Redesigning a three-helix minibinder against a helix-hairpin-helix protein, step by step

The target is a helix-hairpin-helix domain-containing protein from Chitinophagaceae; the sequence used may be one domain of it.

Target sequence: MPYVQIQHQQNNNFPTQNNYPEKTYDKLKYTPSVIDINSADTTAFIALPGIGSKLAQRITAFRDKLGGFYKIEQVAETFGLPDSTFQKIKPRLSVNSSAIKKYNINTATVDEMKTHPYIRYNIANAIIQYRNQHGNFSNVADVKKIMIIDETIFAKISPYLTTQ

The binder is a 64-residue minibinder.

Starting design: MEEELTEKEVDEILDNKTIDEISEEELERLFEYGKDNPKDWAEFADTKEELIEAIKDFHEKFGQ

Predicted complex (target, then binder):
Amino acid sequence: MPYVQIQHQQNNNFPTQNNYPEKTYDKLKYTPSVIDINSADTTAFIALPGIGSKLAQRITAFRDKLGGFYKIEQVAETFGLPDSTFQKIKPRLSVNSSAIKKYNINTATVDEMKTHPYIRYNIANAIIQYRNQHGNFSNVADVKKIMIIDETIFAKISPYLTTQ
Amino acid sequence: MEEELTEKEVDEILDNKTIDEISEEELERLFEYGKDNPKDWAEFADTKEELIEAIKDFHEKFGQ
Repeated sequence: MPYVQIQHQQNNNFPTQNNYPEKTYDKLKYTPSVIDINSADTTAFIALPGIGSKLAQRITAFRDKLGGFYKIEQVAETFGLPDSTFQKIKPRLSVNSSAIKKYNINTATVDEMKTHPYIRYNIANAIIQYRNQHGNFSNVADVKKIMIIDETIFAKISPYLTTQ
Repeated sequence: MEEELTEKEVDEILDNKTIDEISEEELERLFEYGKDNPKDWAEFADTKEELIEAIKDFHEKFGQ
């Protein structure tokens, strides 16, 4: 009589009794969830602090246009994502870049490559024109021979390019 | 419909013009194009004001 009814119902709300588990997710409070930004759906992004459904949809849509994220910092390029929010969520993000969609610069068309946010029409057209004039690229780095592709642009686009 | 932008025309505007160079008519047609053909600049822009912000952001981040 003295221990069950009073302790169970009121004092600590839910002391650690054997009658039921307190919370099946308590260990999640002590271990930050890390999500893979290439496999996460909008529900996974919404669980992050400061990420609502609109931002989650923008993140996944931007990911899809890129063909996948190569690095975590690309999430910060999402339209409408405040940098303070990105810095807050960054420790909870991981990236697996093994399945990023790549464009074969020896076979791809302008229409295919121009959909990529870092490439767009002007860079896609320049790559194809160079290929038409000089033959196939031996290496991805050979795109730097194109006047409009400097080191900054090359660093952004090269993860999405292949010769194979 | 009869003066709807093609995808190529949209790409040329966005790749070659700053926001100040985009006419009000072109902006209206970009807005209408984006309803059926979402791109980064059109994605989740519910008003023309948000569209202008999205285009500015796009040029800052991805402009040539």

The structures and the changes in binding described here are all computed predictions; none has been measured.

In the modelled complex, the binder uses its first helix, its third helix and the loop before the third. The first helix is acidic: Asp11 forms a salt bridge with target Lys114, and Asp15 with target Arg120. In the loop, Asp40 pairs with target Lys65 and Asp46 with target Lys54, while Glu43 rests on target Ala61. Phe44 lies against target Gln57 and Arg58, and its backbone hydrogen-bonds to Arg58. On the third helix, Glu50 pairs with target Lys54 and Arg58, and together with Glu53, Ala54 and Asp57 it surrounds target Phe79. Further along, Phe58 meets target Arg120, Lys61 reaches target Glu77, and Phe62 sits among target Phe62, Glu77, Pro117 and Tyr118. Each step below mutates the parent, the best design so far.

Step 1 combines aspartate 40 to glutamine, in the loop, with lysine 61 to arginine, on the third helix. The likely effect of the pair is that binding gets much weaker, so the parent stands. In the parent, Asp40 pairs with target Lys65, and the Lys61 side chain hydrogen-bonds to the backbone of target Glu77. With both changed, the model finds no dependable placement for the binder. Glutamine gives up a negative charge facing a lysine, which may contribute, but arginine keeps its charge and the two mutations are not separated.

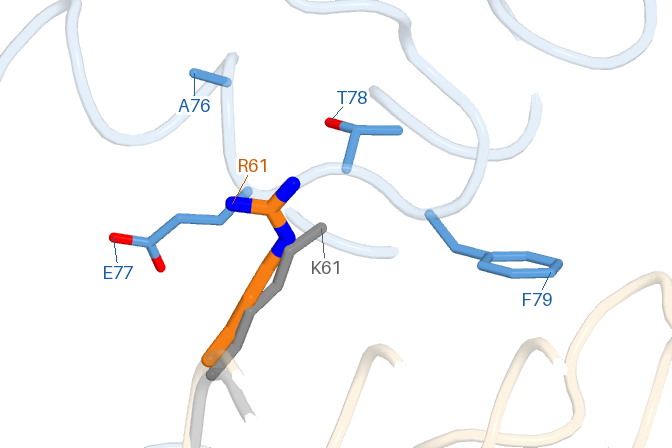
Lysine 61 to arginine, with the old side chain gray, the new one orange and target Ala76, Glu77, Thr78 and Phe79 blue. Only one of the repeated predictions is pictured each time, with dashes for its possible hydrogen bonds; the text goes by what most predictions agree on, which may be fewer bonds.

Step 2 makes a single mutation on the third helix, aspartate 57 to serine. Binding to the target is predicted to be reduced, and the parent is kept. Asp57 lies against target Phe79, and Ser57 does too, so the contacts do not explain the loss.

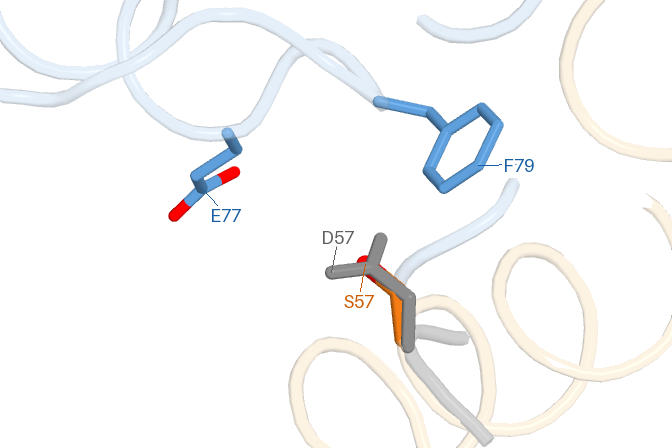
Aspartate 57 to serine, near target Glu77 and Phe79.

Step 3 changes asparagine 16 to aspartate on the first helix and glutamate 50 to aspartate on the third. Following these mutations, the target is expected to be bound worse than by the parent, which remains in place. Residue 16 has no steady contact before or after. Glu50 bridges target Lys54 and Arg58 and packs against Phe79; Asp50 makes only a marginal contact with Phe79. The charge is the same, so the shorter side chain is a plausible cause.

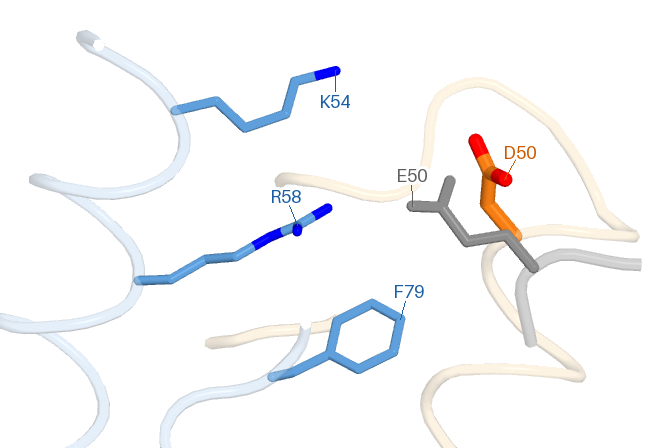
Glutamate 50 to aspartate, near target Lys54, Arg58 and Phe79.

Step 4 pairs aspartate 15 to tryptophan, on the first helix, with glutamate 53 to leucine, on the third. The predicted affinity shows a large decline from the parent, and neither mutation is carried forward. Asp15 forms a salt bridge with target Arg120, and Glu53 packs on target Phe79. The variant has no reliable modelled pose. Tryptophan cannot supply the negative charge that faces Arg120, though leucine 53 may share the blame.

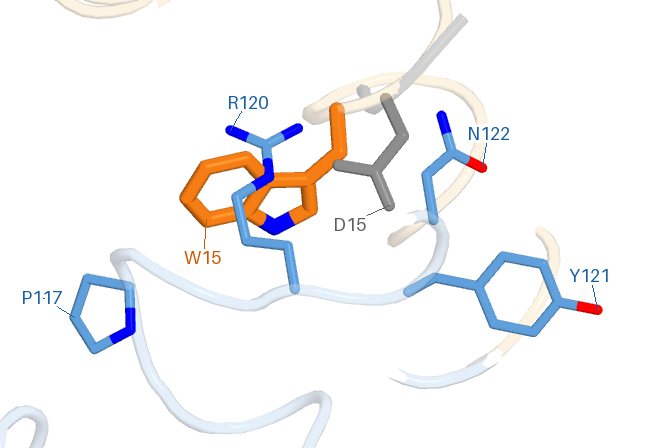
Aspartate 15 to tryptophan, with the variant laid onto the parent's pose near target Pro117, Arg120, Tyr121 and Asn122.

Step 5 changes aspartate 15 to asparagine and, again, glutamate 50 to aspartate. The likely effect of the two together is that binding gets much weaker; the parent does not change. Asparagine is close to aspartate in size but neutral, so it cannot keep the salt bridge with target Arg120. The model again gives no trustworthy pose. Aspartate 50 also accompanied a weaker prediction in step 3, so the loss cannot be assigned to residue 15 alone.

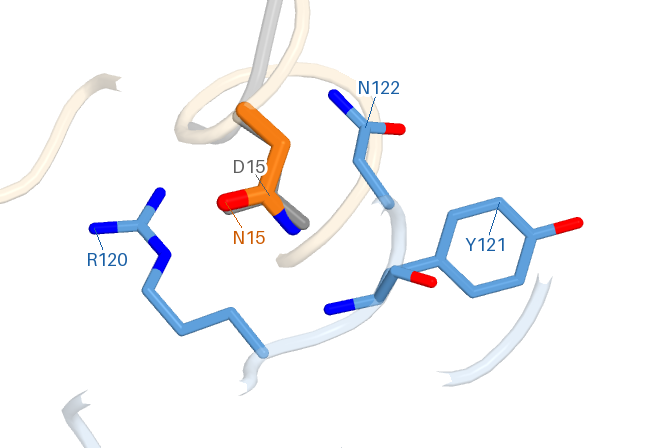
Aspartate 15 to asparagine, with the variant laid onto the parent's pose near target Arg120, Tyr121 and Asn122.

Step 6 combines aspartate 11 to glutamate, on the first helix, with glutamate 43 to leucine, in the loop. Binding to the target is predicted to be greatly improved, and both mutations enter the parent. Asp11's salt bridge with target Lys114 gives way to slight contacts between Glu11 and target Lys65, Lys114 and Thr115. Glu43 leaves target Ala61, and Leu43 touches nothing steadily. Elsewhere, binder Glu7 now pairs with target Lys65, and Trp41 packs on target Ala61 and Phe62, while binder Phe62 loses target Glu77. The gain may come from these neighbours rather than from the mutated side chains, and the pair cannot be split.

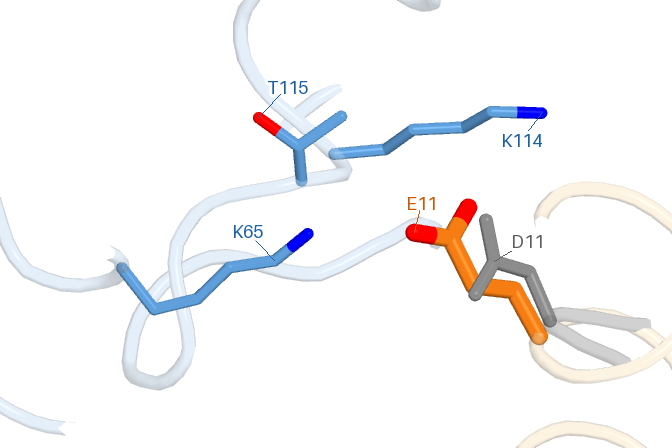
Aspartate 11 to glutamate, with the old binder laid onto the new pose near target Lys65, Lys114 and Thr115.

Step 7 changes lysine 8 to aspartate on the first helix and isoleucine 22 to leucine in a loop. Following these mutations, the target is expected to be bound better than by the parent, and both are carried forward. Neither position has a steady target contact before or after. The visible difference is at Glu11, which now forms a salt bridge with target Arg120. How the mutations bring that about is not shown.

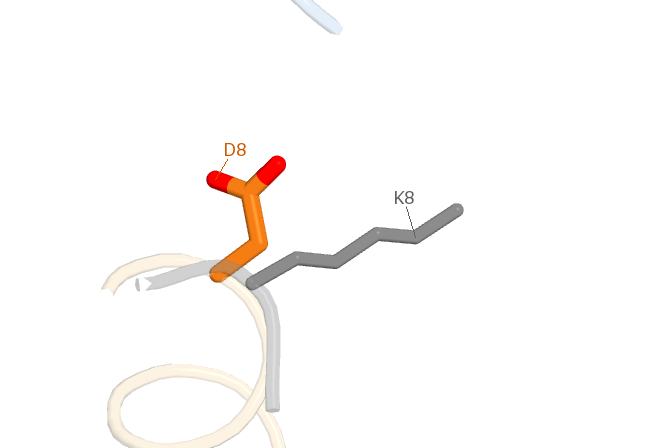
Lysine 8 to aspartate, with no target residue close enough to be drawn.

Step 8 mutates phenylalanine 44 to glutamine in the loop and glutamate 50 to leucine on the third helix. The predicted affinity shows no real departure from the parent, which is retained. Gln44 loses the packing on target Gln57 and Arg58 but keeps the backbone hydrogen bond to Arg58. Leu50 loses the salt bridges with target Lys54 and Arg58 but still packs on Phe79. That surviving contact may help to offset the lost charge.

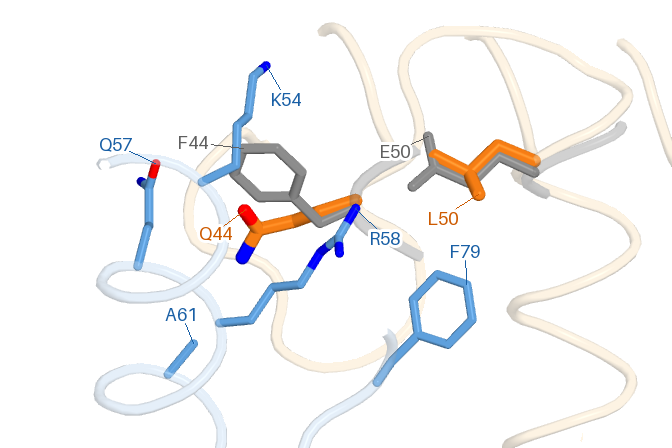
Phenylalanine 44 to glutamine and glutamate 50 to leucine, near target Lys54, Gln57, Arg58, Ala61 and Phe79.

Step 9 makes one loop mutation, lysine 39 to proline. The likely effect is that binding gets neither stronger nor weaker, and the parent stays. Lys39 only grazes target Ala61, whereas Pro39 packs on target Gln57. One modest contact replaces another at what looks like the edge of the interface.

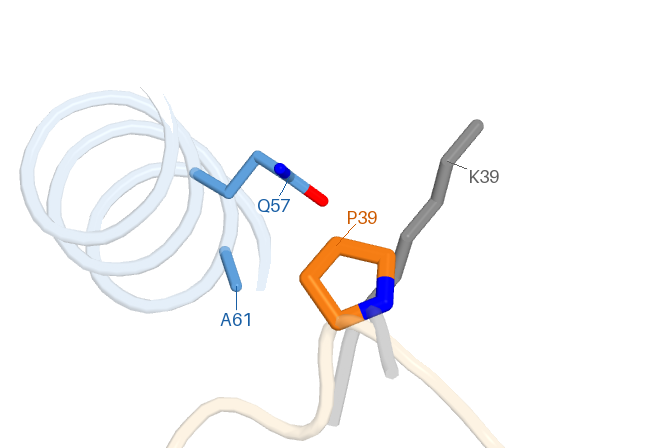
Lysine 39 to proline, near target Gln57 and Ala61.

Step 10 changes glutamate 11 to glutamine and glutamate 50 to lysine. Binding to the target is predicted to be sharply reduced, and the parent is unchanged. Glu11 now bridges target Lys65 and Arg120, and Glu50 bridges target Lys54 and Arg58. Glutamine is neutral, and lysine puts a positive charge beside two others, so repulsion is a likely contributor. The model cannot place this variant with confidence.

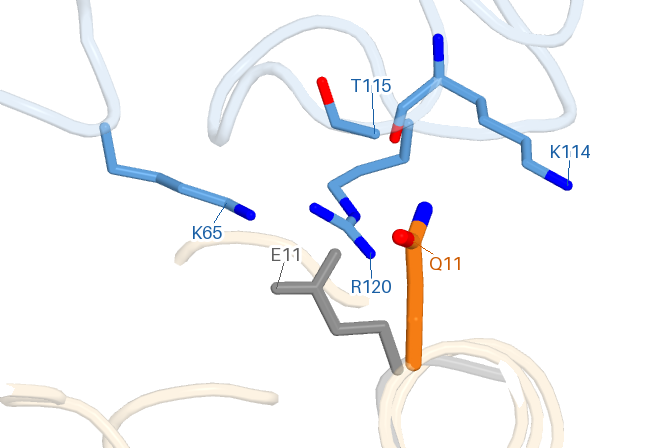
Glutamate 11 to glutamine, with the variant laid onto the parent's pose near target Lys65, Lys114, Thr115 and Arg120.

Step 11 introduces glutamate 53 to proline and alanine 54 to leucine, side by side on the third helix. Following them, the target is expected to be bound far worse than by the parent, which is kept. Pro53 loses target Phe79, and Leu54 moves from Phe79 to target Arg58. Trp41, Ala42 and Phe58 pick up contacts with Phe79, while Glu50 loses its own. Proline fits poorly within a helix, which may explain part of the disruption.

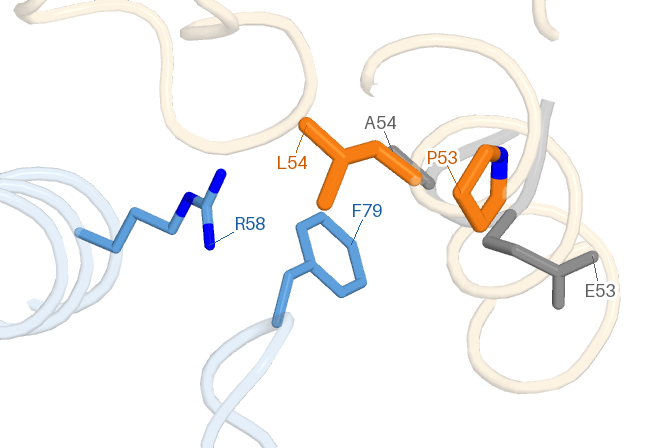
Glutamate 53 to proline and alanine 54 to leucine, near target Arg58 and Phe79.

Step 12 joins glutamate 11 to glutamine with phenylalanine 62 to glutamine, near the end of the third helix. The predicted affinity falls far below the parent's, and neither mutation is kept. Phe62 packs on target Phe62, Pro117 and Tyr118, a largely nonpolar setting that glutamine suits less well. The modelled pose is not dependable, and the loss of charge at residue 11 could be equally responsible.

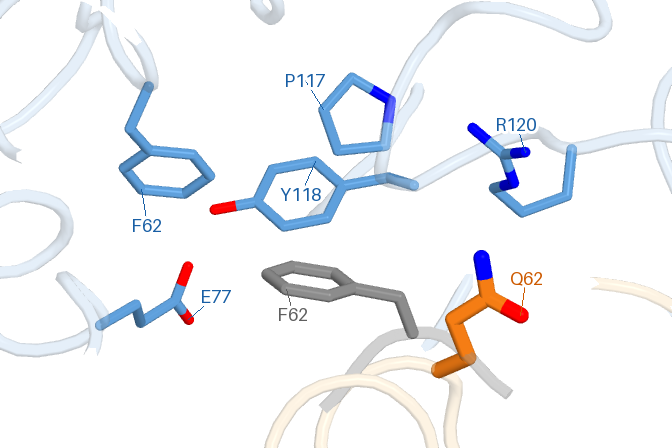
Phenylalanine 62 to glutamine, with the variant laid onto the parent's pose near target Phe62, Glu77, Pro117, Tyr118 and Arg120.

Step 13 changes aspartate 15 to glutamine and aspartate 57 to glutamate. The likely effect is that binding gets much weaker, and the parent remains. Gln15 gives up the salt bridge with target Arg120 and packs on target Tyr121. Glu57 stays on target Phe79, but Glu53 loses Phe79 and Lys61 no longer packs on target Glu77. Loss of the charge facing Arg120 is the simplest explanation, though not an isolated one.

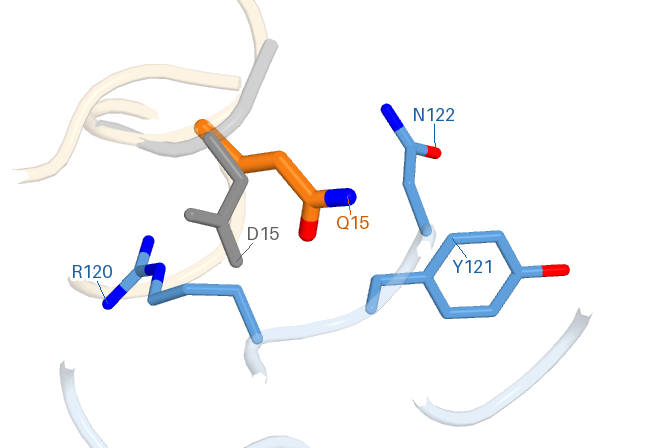
Aspartate 15 to glutamine, near target Arg120, Tyr121 and Asn122.

Step 14 tests lysine 61 to glutamine alone. Binding to the target is predicted to be greatly reduced, so lysine stays. Its side chain hydrogen-bonds to the backbone of target Glu77 and packs on that residue. Glutamine is polar but lacks the positive charge that suits a glutamate, a probable reason that the model loses a confident pose.

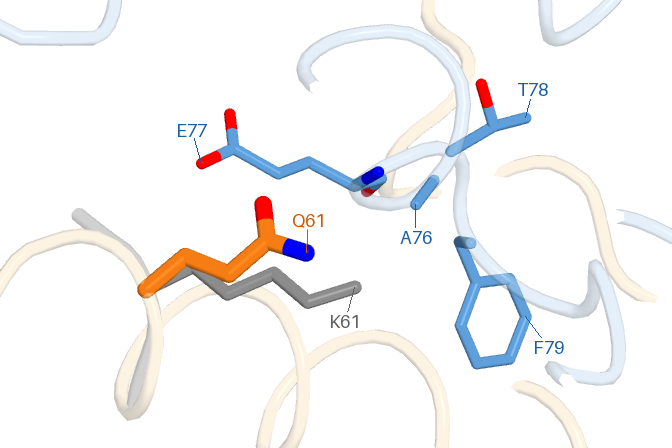
Lysine 61 to glutamine, with the variant laid onto the parent's pose near target Ala76, Glu77, Thr78 and Phe79.

Step 15 pairs aspartate 15 to phenylalanine with alanine 45 to serine, in the loop. Following these mutations, the target is expected to be bound far worse than by the parent, which stands. Phe15 packs on target Pro117 and Arg120, and Ser45 gains a hydrogen bond to target Arg58. Yet the whole pose shifts: Trp41 leaves target Ala61, and Glu50 loses both Arg58 and Phe79. The new contacts evidently do not compensate, and the salt bridge from residue 15 is gone.

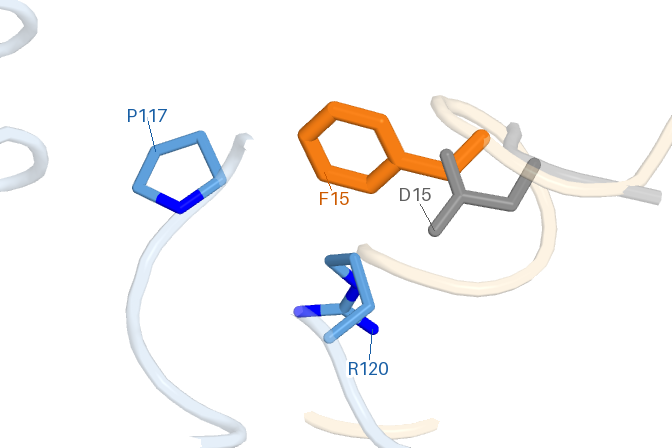
Aspartate 15 to phenylalanine, with the old binder laid onto the new pose near target Pro117 and Arg120.

Step 16 makes one loop mutation, phenylalanine 44 to tyrosine. The predicted affinity is an improvement over the parent's, and tyrosine is carried forward. The side chain now packs on target Lys54 instead of Gln57 and Arg58, while the backbone hydrogen bond to Arg58 remains. Tyrosine keeps the aromatic ring and adds a polar hydroxyl, which may suit these polar surroundings.

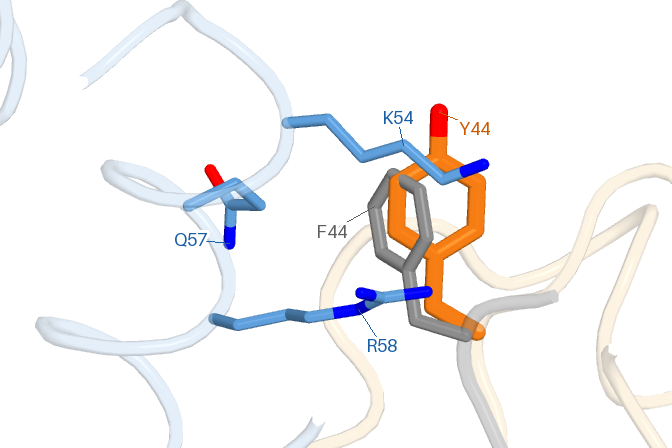
Phenylalanine 44 to tyrosine, near target Lys54, Gln57 and Arg58.

Step 17 changes tyrosine 44 to glutamine and aspartate 46 to tryptophan, both in the loop. The likely effect is that binding gets much weaker, and the parent is unchanged. Tyr44 packs on target Lys54, and Asp46 forms a salt bridge with the same lysine. Tryptophan removes that negative charge, a plausible cause, but the mutations are not separated and no pose is reliable.

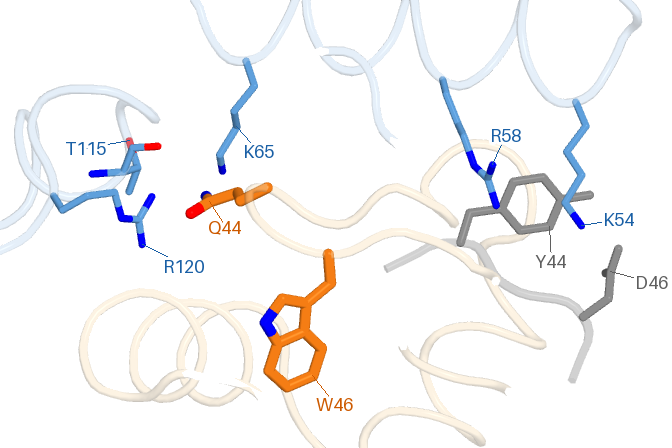
Tyrosine 44 to glutamine and aspartate 46 to tryptophan, with the variant laid onto the parent's pose near target Lys54, Arg58, Lys65, Thr115 and Arg120.

The best design overall is therefore the product of step 16. It carries lysine 8 to aspartate, aspartate 11 to glutamate, isoleucine 22 to leucine, glutamate 43 to leucine and phenylalanine 44 to tyrosine, and is predicted to bind far better than the starting design.

Final design: MEEELTEDEVEEILDNKTIDELSEEELERLFEYGKDNPKDWALYADTKEELIEAIKDFHEKFGQ

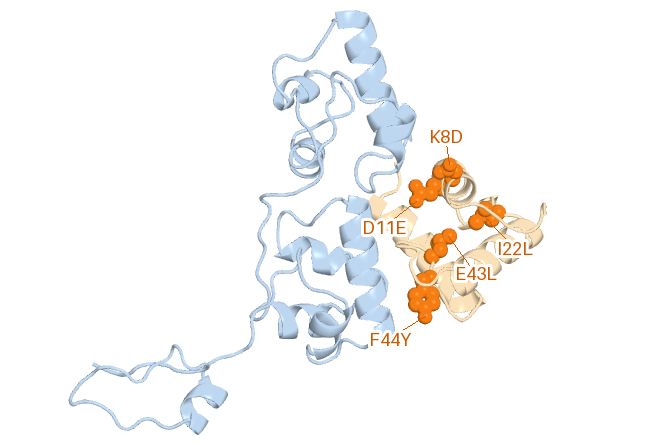
The whole final complex, with the target pale blue, the binder pale orange and the side chains that differ from the start shown as orange spheres.

The predictions favor a binder whose first helix presents acid to the target's basic patch. Glu7 and Glu11 face Lys65, and Glu11 and Asp15 face Arg120. Every neutral replacement at 11 or 15 accompanies a large predicted loss, although always alongside a second mutation. In the loop, Trp41 covers target Ala61, Phe62, Lys65 and Pro117, an aromatic at 44 works well, with tyrosine preferred to phenylalanine, and an acid at 46 matches Lys54.

On the third helix, the group around target Phe79 is best left intact: Glu50, Glu53, Ala54 and Asp57. At 50, reach toward Phe79 seems to count for more than charge, since leucine is tolerated in combination while the shorter aspartate is not favored; lysine there is a risk. Serine at 57 is predicted to weaken binding, and proline at 53 is best avoided. Position 61 calls for lysine, the clearest single result in the series, and position 62 probably wants an aromatic against target Phe62, Pro117 and Tyr118.